Side-chain substitutions in an antibody Fv against a DUF3850 protein

The target is a DUF3850 domain-containing protein, or possibly one domain of it, and the binder is an antibody Fv with a heavy chain (HC) and a light chain (LC).

Target sequence: MQHDLKCHPNYFEALNDGSKTFECRYNDRDFKVGDELLLREYDSKQGYTARCIVMTVTYVLSEFIGLKDGYVILGVKHEPIDYF

Starting Fv: VH: EVQLVESGGGLVQPGGSLRLSCAASGFDLSDHYMNWVRQAPGKGLEWVGEIFMFRRGPTTHYAESVKGRFTISRDDSKNSLYLQMNSLKTEDTAVYYCARLQGGRDGSDNDNDGSDPWGQGTTVTVSS VL: DIVMTQTPLSLSVTPGQPASISCKSSQSLPDDDEFTPLNWVLQKPGQSPQRLIPEVSNRDSGVPDRFSGSGSGTDFTLKISRVEAEDVGVYYCMQEKEGYTFGQGTKLEIK

Here is the predicted structure of the unmutated complex.
């Protein structure tokens, strides 16, 4: 299943360069291991910037003492980019 | 200069089909989200859908009012955007615009000001 | 399908007087990464729409400070403290939570 999500520019940069390998999100989408995230960069002044990356959910941490109720941490990895 | 020109509008009966075209000049469609927006006579704007390309291929999104009936596509070699409209209803009667509503791929503010280009529109009338 | 409902649909205002436009969404707008993707857009006669106030209240430097936005959840408001002749046009609220949905528009005219 692919989920379209908005992503802050600073988090987008960190996910894109590989220094950030997780997402912390309210689980309104019922995220599962194997799901794809289409992360669309979204700026609060400009809206969508046309940049996006695809990530695969590799792990779901839920119901953990340090998490606010309803939130999950998603382990993510880059999808291979097919030539267009 | 940056220009968008719509064509293909006309009169069609309910249940019919029509294909709209939008020719872009002055910029490459491949670097931008592209949108269809419509305006019924005497009414406000209604977003129809968007298409954008990244290296995995095209992604489209549609308004619920047209989902399953309308298909957006583009041909980057002709720098053109298309709207295939099927199962047309009288409620689809409108002027249809192609438009650039989002920022450009390079992240510059030049493509993301409040005056992004719209076409002149093409009129679709669905009437029995 | 997120429906945006504006009131009023038409305003006729004496220059220098305030104006207020209400926008209500059919569902709560806060979404992914805690954005509230509610925007105010102005379409002046013969022009393409322009974004006035992105994300509820986040006015750009090029937009006069007499324009302000507020609200949360499903209820949002655009205020113009002192209407000027250049403010004529149709004002839309617009959501970007799922695709785009415009309100019906509010036509602002000068008396």
């Amino acid at each position: 299943m692919q989920h379209d999500l908005k992503c802050h520019p600073n988090y987008f940069e960190a996910l894109n360069d590989g220094s950030k390998t997780f997402e912390c999100r309210y689980n309104d989408r019922d995220f599962k291991v194997g799901d794809e995230l289409l992360l669309r960069e979204y700026d609060s002044k400009q809206g969508y910037t046309a940049r996006c990356i695809v990530m695969t959910v590799t792990y779901v941490l839920s119901e953990f003492i340090g998490l606010k109720d309803g939130y999950v941490i998603l382990g993510v990895k880059h999808e291979p980019i097919d030539y267009f | 200069e940056v220009q968008l020109v719509e064509s293909g509008g006309g009169l069609v009966q309910p249940g019919g089909s029509l294909r709209l075209s939008c020719a872009a000049s002055g910029f490459d469609l491949s670097d931008h989200y592209m949108n269809w927006v419509r305006q019924a006579p005497g009414k406000g704007l209604e977003w129809v859908g968007e298409i954008f390309m990244f290296r995995r291929g095209p992604t489209t999104h549609y308004a619920e009012s047209v989902k399953g009936r309308f298909t957006i596509s583009r041909d980057d070699s002709k720098n053109s955007l298309y709207l295939q409209m099927n199962s047309l209803k009288t409620e689809d009667t409108a002027v249809y615009y192609c438009a650039r509503l989002q920022g450009g791929r390079d992240g510059s503010d030049n493509d993301n000001d409040g005056s992004d280009p719209w076409g002149q529109g093409t009129t679709v009338t669905v009437s029995s | 399908d997120i429906v945006m409902t504006q009131t009023p649909l038409s305003l006729s205002v004496t220059p220098g007087q305030p104006a207020s436009i209400s926008c209500k969404s059919s569902q709560s707008l806060p979404d992914d990464d805690e954005f509230t993707p509610l925007n105010w857009v102005l379409q002046k006669p013969g022009q393409s729409p322009q974004r006035l106030i992105p994300e509820v209240s986040n006015r750009d430097s090029g937009v006069p400070d007499r324009f302000s936005g507020s609200g949360s959840g499903t209820d949002f408001t655009l205020k113009i403290s002192r209407v000027e002749a250049e403010d004529v046009g149709v004002y839309y609220c617009m959501q970007e939570k799922e695709g785009y949905t415009f309100g019906q528009g509010t036509k602002l005219e000068i008396k």

The site combines a hydrophobic strand surface (Leu38, Cys52, Val54), the aromatics Tyr42 and Tyr48, and several basic residues, including Lys6, Arg25, Arg29 and Arg40. Binder residues are always marked HC or LC, and unmarked residues are the target's. Numbering is sequential along each chain and follows no antibody scheme.

None of these binders was made or tested, so all structures and outcomes are computed. Each trial is compared with the baseline, the best design up to that point, beginning with the starting Fv.

1. According to the prediction, HC Q102I + LC P37Q + LC R59D makes the binder worse at holding the target. In the baseline, HC Gln102 rests against Tyr48, LC Pro37 lies against Lys6, and LC Arg59 has a backbone hydrogen bond with Lys45. The variant has no reliable modelled structure, so the damage can't be located. The starting Fv remains the baseline.

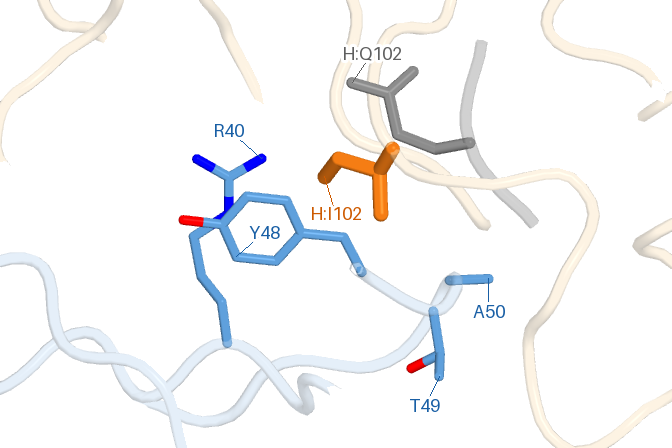
HC Q102I near Arg40, Tyr48 and Ala50, with the old side chain gray, the new one orange and target residues blue. The close-ups each come from a single predicted structure, whose polar contacts are dashed; the text counts only contacts that most of the models share.

2. Carrying LC P30V + LC D31E, the modelled complex appears more stable than the baseline. LC Glu31 keeps the aspartate's salt bridge to Lys6 and also packs against that lysine, plausibly thanks to its extra methylene. LC position 30 has no consistent contact before or after. Nearby, LC Asp32 loses its salt bridge to Arg29 but escapes the like charge of Asp28. Both substitutions are carried forward.

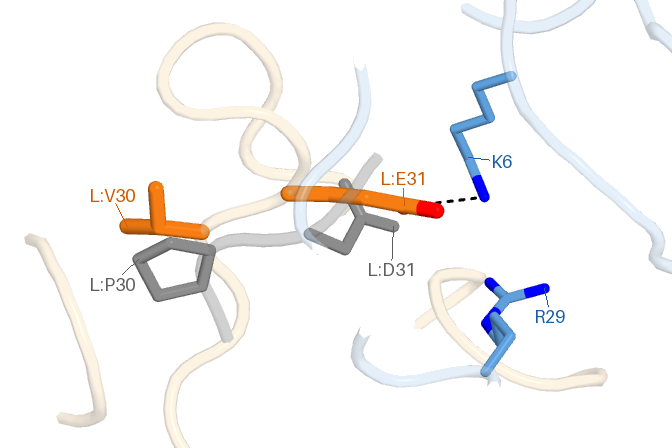
LC D31E and LC P30V with Lys6 and Arg29.

3. The predicted effect of HC E50Y + HC R55W + LC E96F on binding is strongly negative. HC Glu50 normally pairs with Arg40, LC Glu96 hydrogen bonds with Tyr42, and HC Arg55 has no regular partner. The variant can't be placed with confidence, but trading acids for bulky neutral rings probably suits this basic surface poorly.

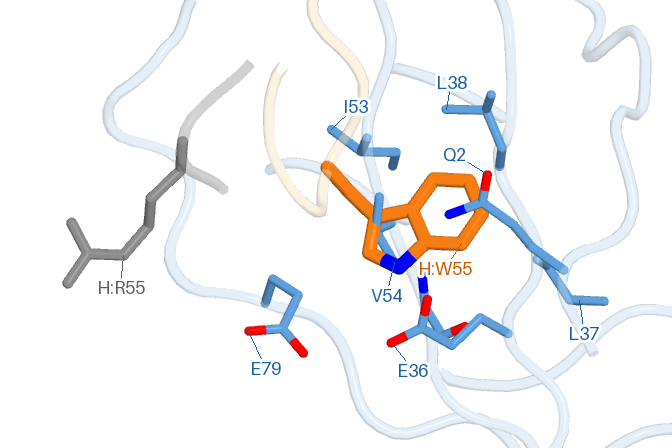
HC R55W laid onto the baseline pose, near Glu36, Ile53, Val54 and Glu79.

4. HC H32S + HC F52R + HC G103R + LC F35Y is likely a large setback for predicted binding. HC His32 and HC Gly103 only graze the target, whereas HC Phe52 sits on Leu38, Arg40 and Cys52, and LC Phe35 covers Lys6, His8, Tyr42 and Ser44. No dependable pose emerges. One suspect is HC Arg52, which would put positive charge on a partly hydrophobic patch beside Arg40.

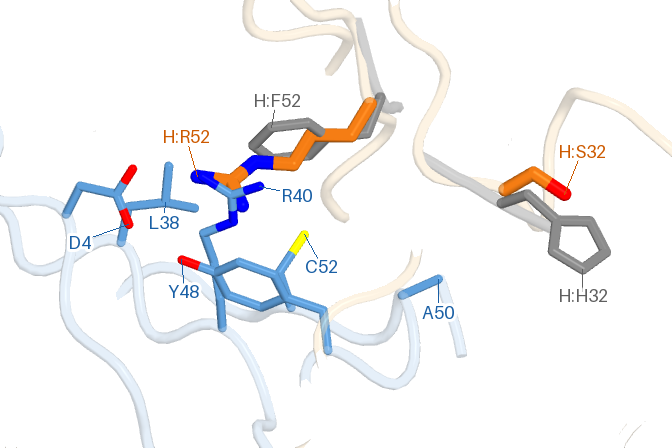
HC F52R and HC H32S laid onto the baseline pose, with Leu38, Arg40, Ala50 and Cys52.

5. The HC Q102T + LC F35Y variant probably binds less strongly, as modelled. HC Thr102 still leans on Tyr48 and adds a hydrogen bond to its backbone. LC Tyr35 keeps most of the phenylalanine's packing, losing Ser44 but hydrogen bonding to the His8 backbone. These contacts don't explain the drop, a reminder that extra hydrogen bonds need not make a better design.

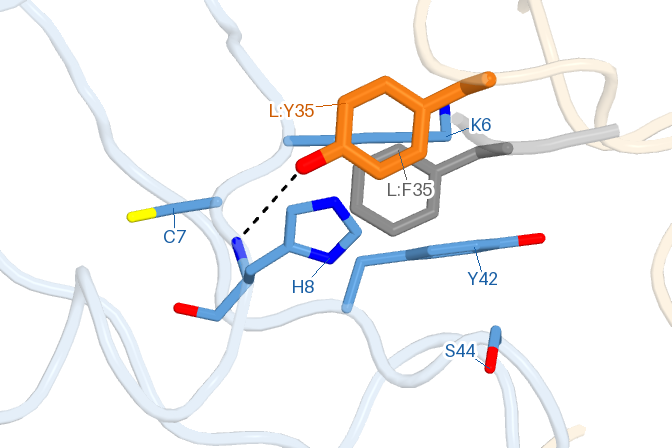
LC F35Y with Lys6, His8, Tyr42 and Ser44.

6. The prediction is that HC F52W + HC F54G + HC D106S + HC G107S loosens the binder's hold. HC Trp52 retains Leu38 and Arg40 but loses Cys52. HC Phe54 lies against Cys52 and Val54, while its glycine replacement only brushes Cys52. HC positions 106 and 107 have no lasting contact either way, so reduced hydrophobic coverage is the likeliest cause.

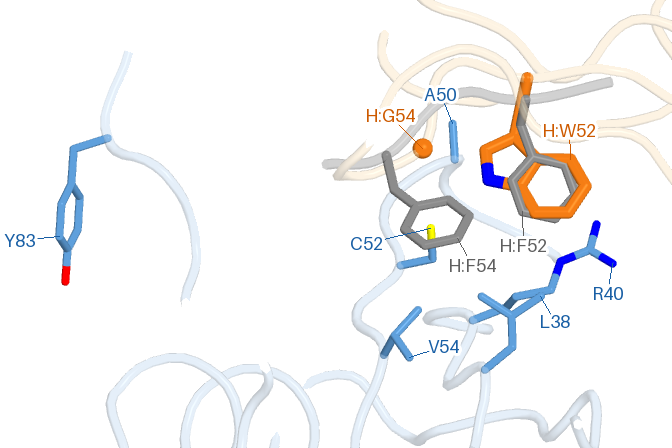
HC F52W and HC F54G with Leu38, Arg40, Cys52 and Val54.

7. With LC D32S + LC P37D + LC E96D, the computed complex looks more stable than the baseline. LC Asp37 adds a salt bridge to Lys6, where proline offers only packing. LC Asp96 also pairs with Lys6 and hydrogen bonds to Tyr48, giving up the glutamate's contacts with Tyr42. LC Ser32 forfeits a salt bridge to Arg25. Surrounding Lys6 with carboxylates may outweigh that loss, although the pose also shifts, which blurs the attribution. This variant becomes the baseline.

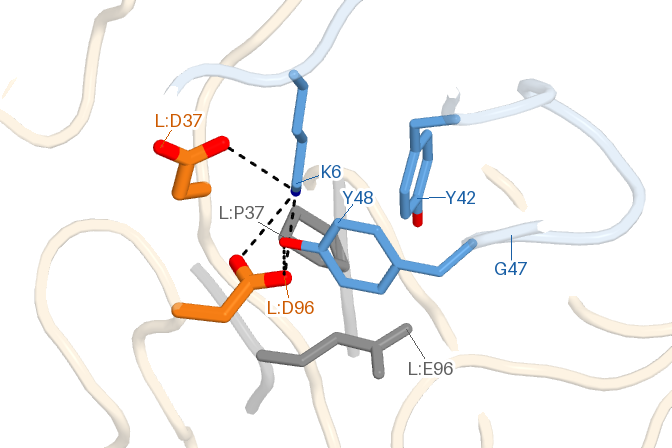
LC E96D and LC P37D with Lys6, Tyr42 and Tyr48.

8. The computed effect of HC Y33F + HC E50Y + HC G104H on binding is sharply negative. HC Tyr50 hydrogen bonds to Asp4, relieving a like-charge pairing, but the salt bridge to Arg40 is gone. The ring at HC 33 stays on Arg40 while moving from Tyr48 and Ala50 to Leu38 and Cys52, and HC 104 remains peripheral. HC Phe52 and HC His61 also let go of Arg40, suggesting that the arrangement around this arginine matters.

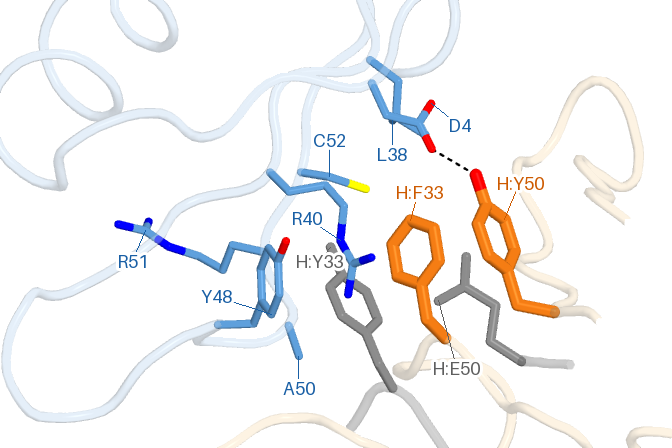
HC Y33F and HC E50Y with Asp4, Leu38, Arg40 and Tyr48.

9. HC F54I + HC D106S is likely a wash for predicted binding. HC Phe54 spans Leu38, Cys52, Ile53 and Val54, whereas isoleucine reaches only Val54. HC 106 is marginal in both forms. New contacts may compensate, since HC Tyr33 hydrogen bonds to the Arg51 backbone and HC Arg56 pairs with Glu36. The baseline is unchanged.

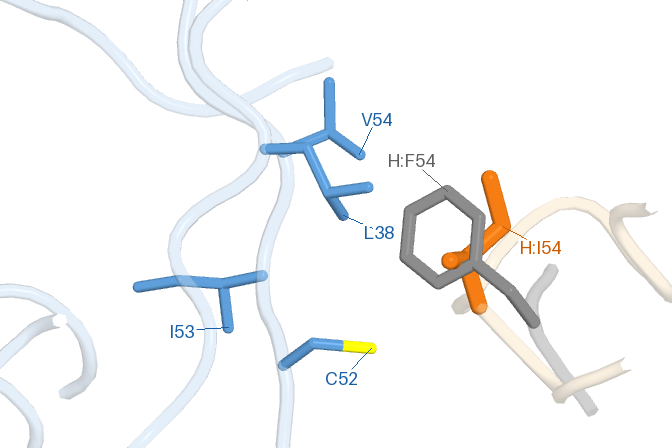
HC F54I with Leu38, Cys52, Ile53 and Val54.

10. The HC Y33D + HC R56H + LC S28T + LC E31W variant is expected to bind far less strongly. LC Ser28 hardly meets the target, but the other replaced residues are well engaged. HC Tyr33 lies against Arg40, Tyr48 and Ala50, and HC Arg56 pairs with Asp82. LC Glu31 now forms a salt bridge with Arg25 and hydrogen bonds to the backbones of Lys6 and Tyr26. Disrupting these could well be costly, though there is no trustworthy pose to check.

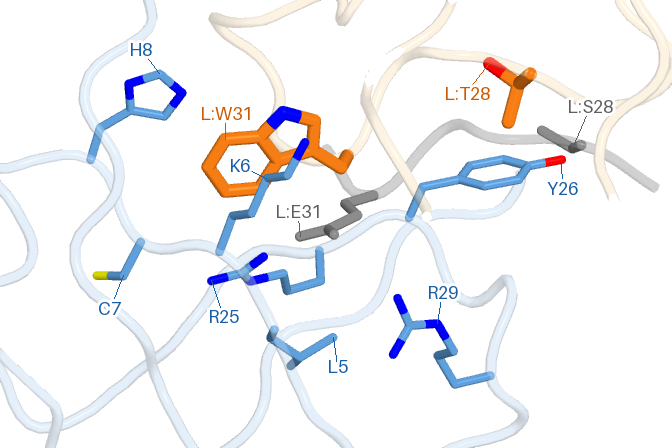
LC E31W and LC S28T with Lys6, Arg25, Tyr26 and Arg29.

11. According to the prediction, HC E50D + LC V30I + LC D33N + LC F35I makes the binder much worse at holding the target. HC Asp50 keeps its charge but loses Arg40, perhaps because it is too short. Neutral LC Asn33 loses the salt bridge to Lys68 and the hydrogen bond to Tyr71. LC Ile30 comes off Tyr26, and LC Ile35 loses His8. With losses at every changed position, none can be singled out.

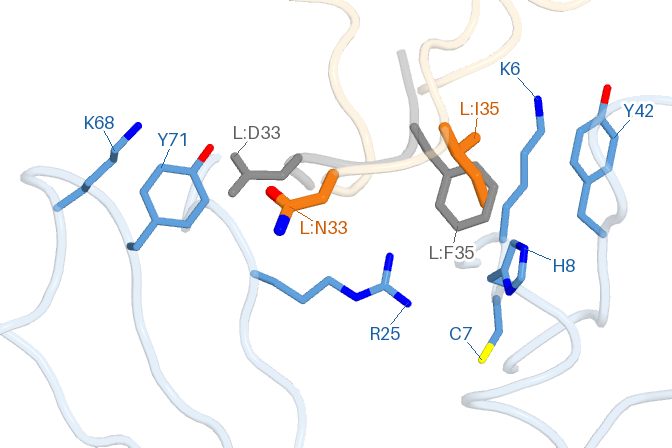
LC F35I and LC D33N with Lys6, His8, Tyr42, Lys68 and Tyr71.

12. Carrying HC Y33Q + LC S28R + LC D33E, the modelled complex appears less stable than the baseline. HC Gln33 keeps Tyr48 and Ala50 but replaces ring packing on Arg40 with a hydrogen bond. LC Glu33 preserves the Lys68 salt bridge and loses the Tyr71 hydrogen bond. LC Arg28 lies against Tyr26, which serine only skims, but that apparently fails to offset the other changes.

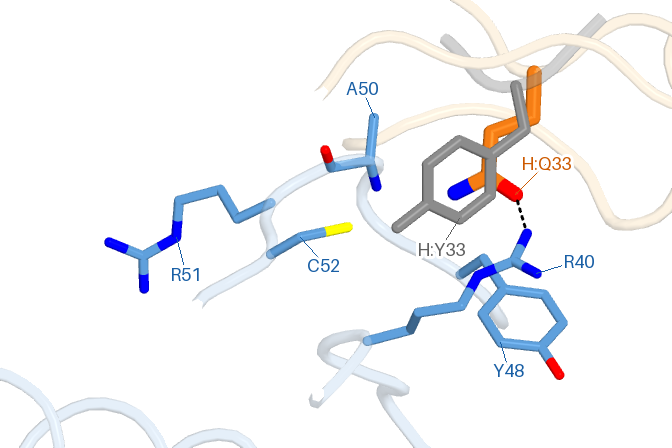
HC Y33Q with Arg40, Tyr48 and Ala50.

13. The predicted effect of LC E31G + LC D33N on binding is strongly negative. Glycine gives up the glutamate's Arg25 salt bridge, its packing on Leu5 and Lys6, and its hydrogen bonds to the target backbone. LC Asn33 again loses Lys68 and scarcely reaches Tyr71. LC Ser32 picks up a hydrogen bond to Arg25, but a neutral hydroxyl seems a poor stand-in for this loop's acids.

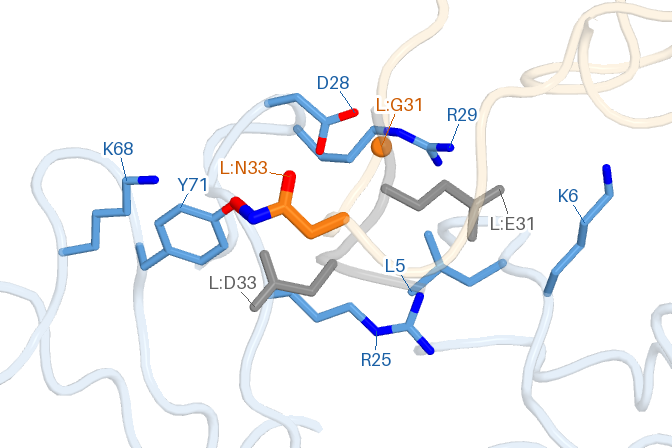
LC E31G and LC D33N with Lys6, Arg25, Lys68 and Tyr71.

14. HC R55Y + LC S28F + LC V30M + LC F35H is likely an improvement in predicted binding. Where the arginine simply rests on Val54, HC Tyr55 packs against Ile53 and hydrogen bonds to the Val54 backbone. LC Phe28 turns a glancing contact into packing on Tyr26 and Asp28, and LC Met30 stays on Tyr26. LC His35 keeps Lys6 and Tyr42 while releasing Cys7 and His8. Fuller coverage of Tyr26 and the added hydrogen bond are plausible contributors, though neither is isolated. All four substitutions enter the baseline.

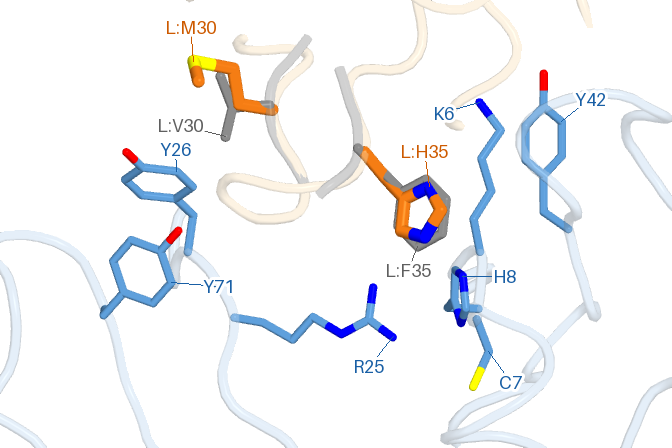
LC F35H and LC V30M with Lys6, His8, Tyr26 and Tyr42.

15. The HC N110M + LC M30Y variant probably binds less strongly, by the prediction. LC Tyr30 keeps Tyr26 and adds packing and a hydrogen bond with Tyr71, while HC 110 only grazes Gln46 either way. The cost may be indirect, as LC Phe28 loses Asp28, HC Arg105 stops packing against Thr49, and HC Asp111 loses its hydrogen bond to Gln46.

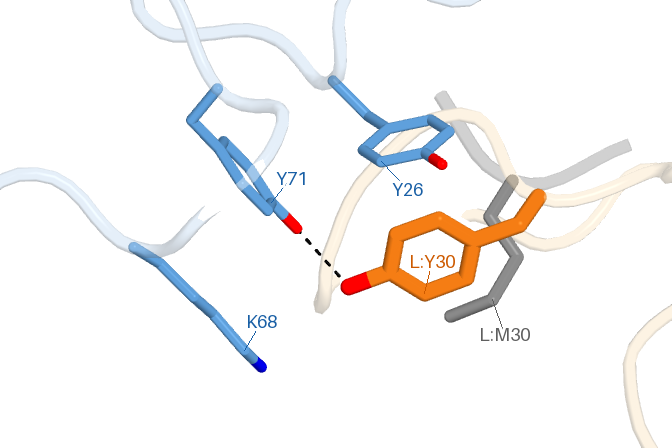
LC M30Y with Tyr26, Lys68 and Tyr71.

16. By the prediction, HC Y33R + HC Y55W leaves the binder far worse at holding the target. HC Arg33 would set a positive charge against Arg40 in place of a well-packed ring, and HC Trp55 might disturb the tyrosine's fit at Ile53 and Val54. Both are inferences, because the variant's pose is too uncertain to read. Neither substitution is kept.

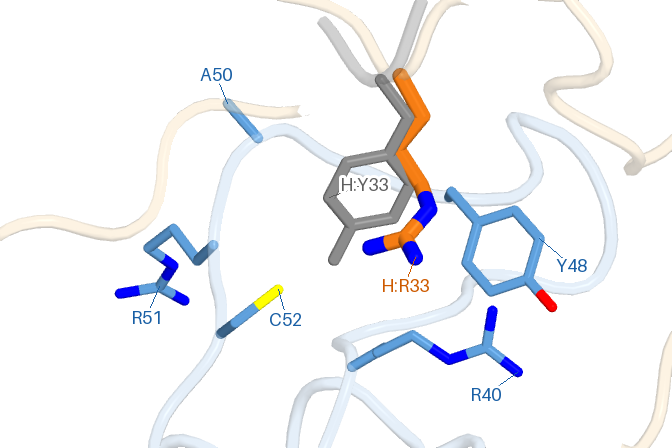
HC Y33R with Arg40, Tyr48 and Ala50.

The best design overall is the trial 14 variant, which has a confidently modelled interface and is predicted to bind far better than the starting Fv. Relative to that start, it carries HC R55Y + LC S28F + LC P30M + LC D31E + LC D32S + LC F35H + LC P37D + LC E96D.

Final Fv: VH: EVQLVESGGGLVQPGGSLRLSCAASGFDLSDHYMNWVRQAPGKGLEWVGEIFMFYRGPTTHYAESVKGRFTISRDDSKNSLYLQMNSLKTEDTAVYYCARLQGGRDGSDNDNDGSDPWGQGTTVTVSS VL: DIVMTQTPLSLSVTPGQPASISCKSSQFLMESDEHTDLNWVLQKPGQSPQRLIPEVSNRDSGVPDRFSGSGSGTDFTLKISRVEAEDVGVYYCMQDKEGYTFGQGTKLEIK

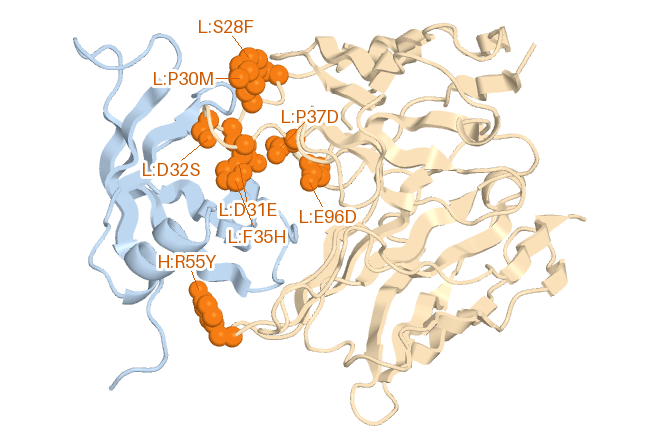
The whole final complex, with the target pale blue, the binder pale orange and side chains that differ from the start as orange spheres.

On the light chain, the predictions favor acids facing the target's basic residues: LC Glu31 at Arg25 and Arg29, LC Asp33 at Lys68 and the neighboring Tyr71, and LC Asp37 and LC Asp96 around Lys6. Packing supports these charges, with LC Phe28 and LC Met30 on Tyr26 and LC His35 against Lys6 and Tyr42.

On the heavy chain, they favor enclosing Arg40 with the long acid HC Glu50 and the rings of HC Tyr33 and HC Phe52. The strand surface suits a hydrophobic residue at HC 54, where phenylalanine and isoleucine variants fare alike, along with HC Tyr55 on Ile53 and HC Arg56 paired with Glu36 and Glu79. HC Gln102, HC Gly104 and HC Arg105 hold Tyr48 through backbone hydrogen bonds.

The predictions disfavor variants that neutralize LC 31 or LC 33, shorten or replace HC Glu50, put arginine beside Arg40, or strip the side chain from HC 54. Every trial combines substitutions, so these preferences are better supported as a pattern than at any single position.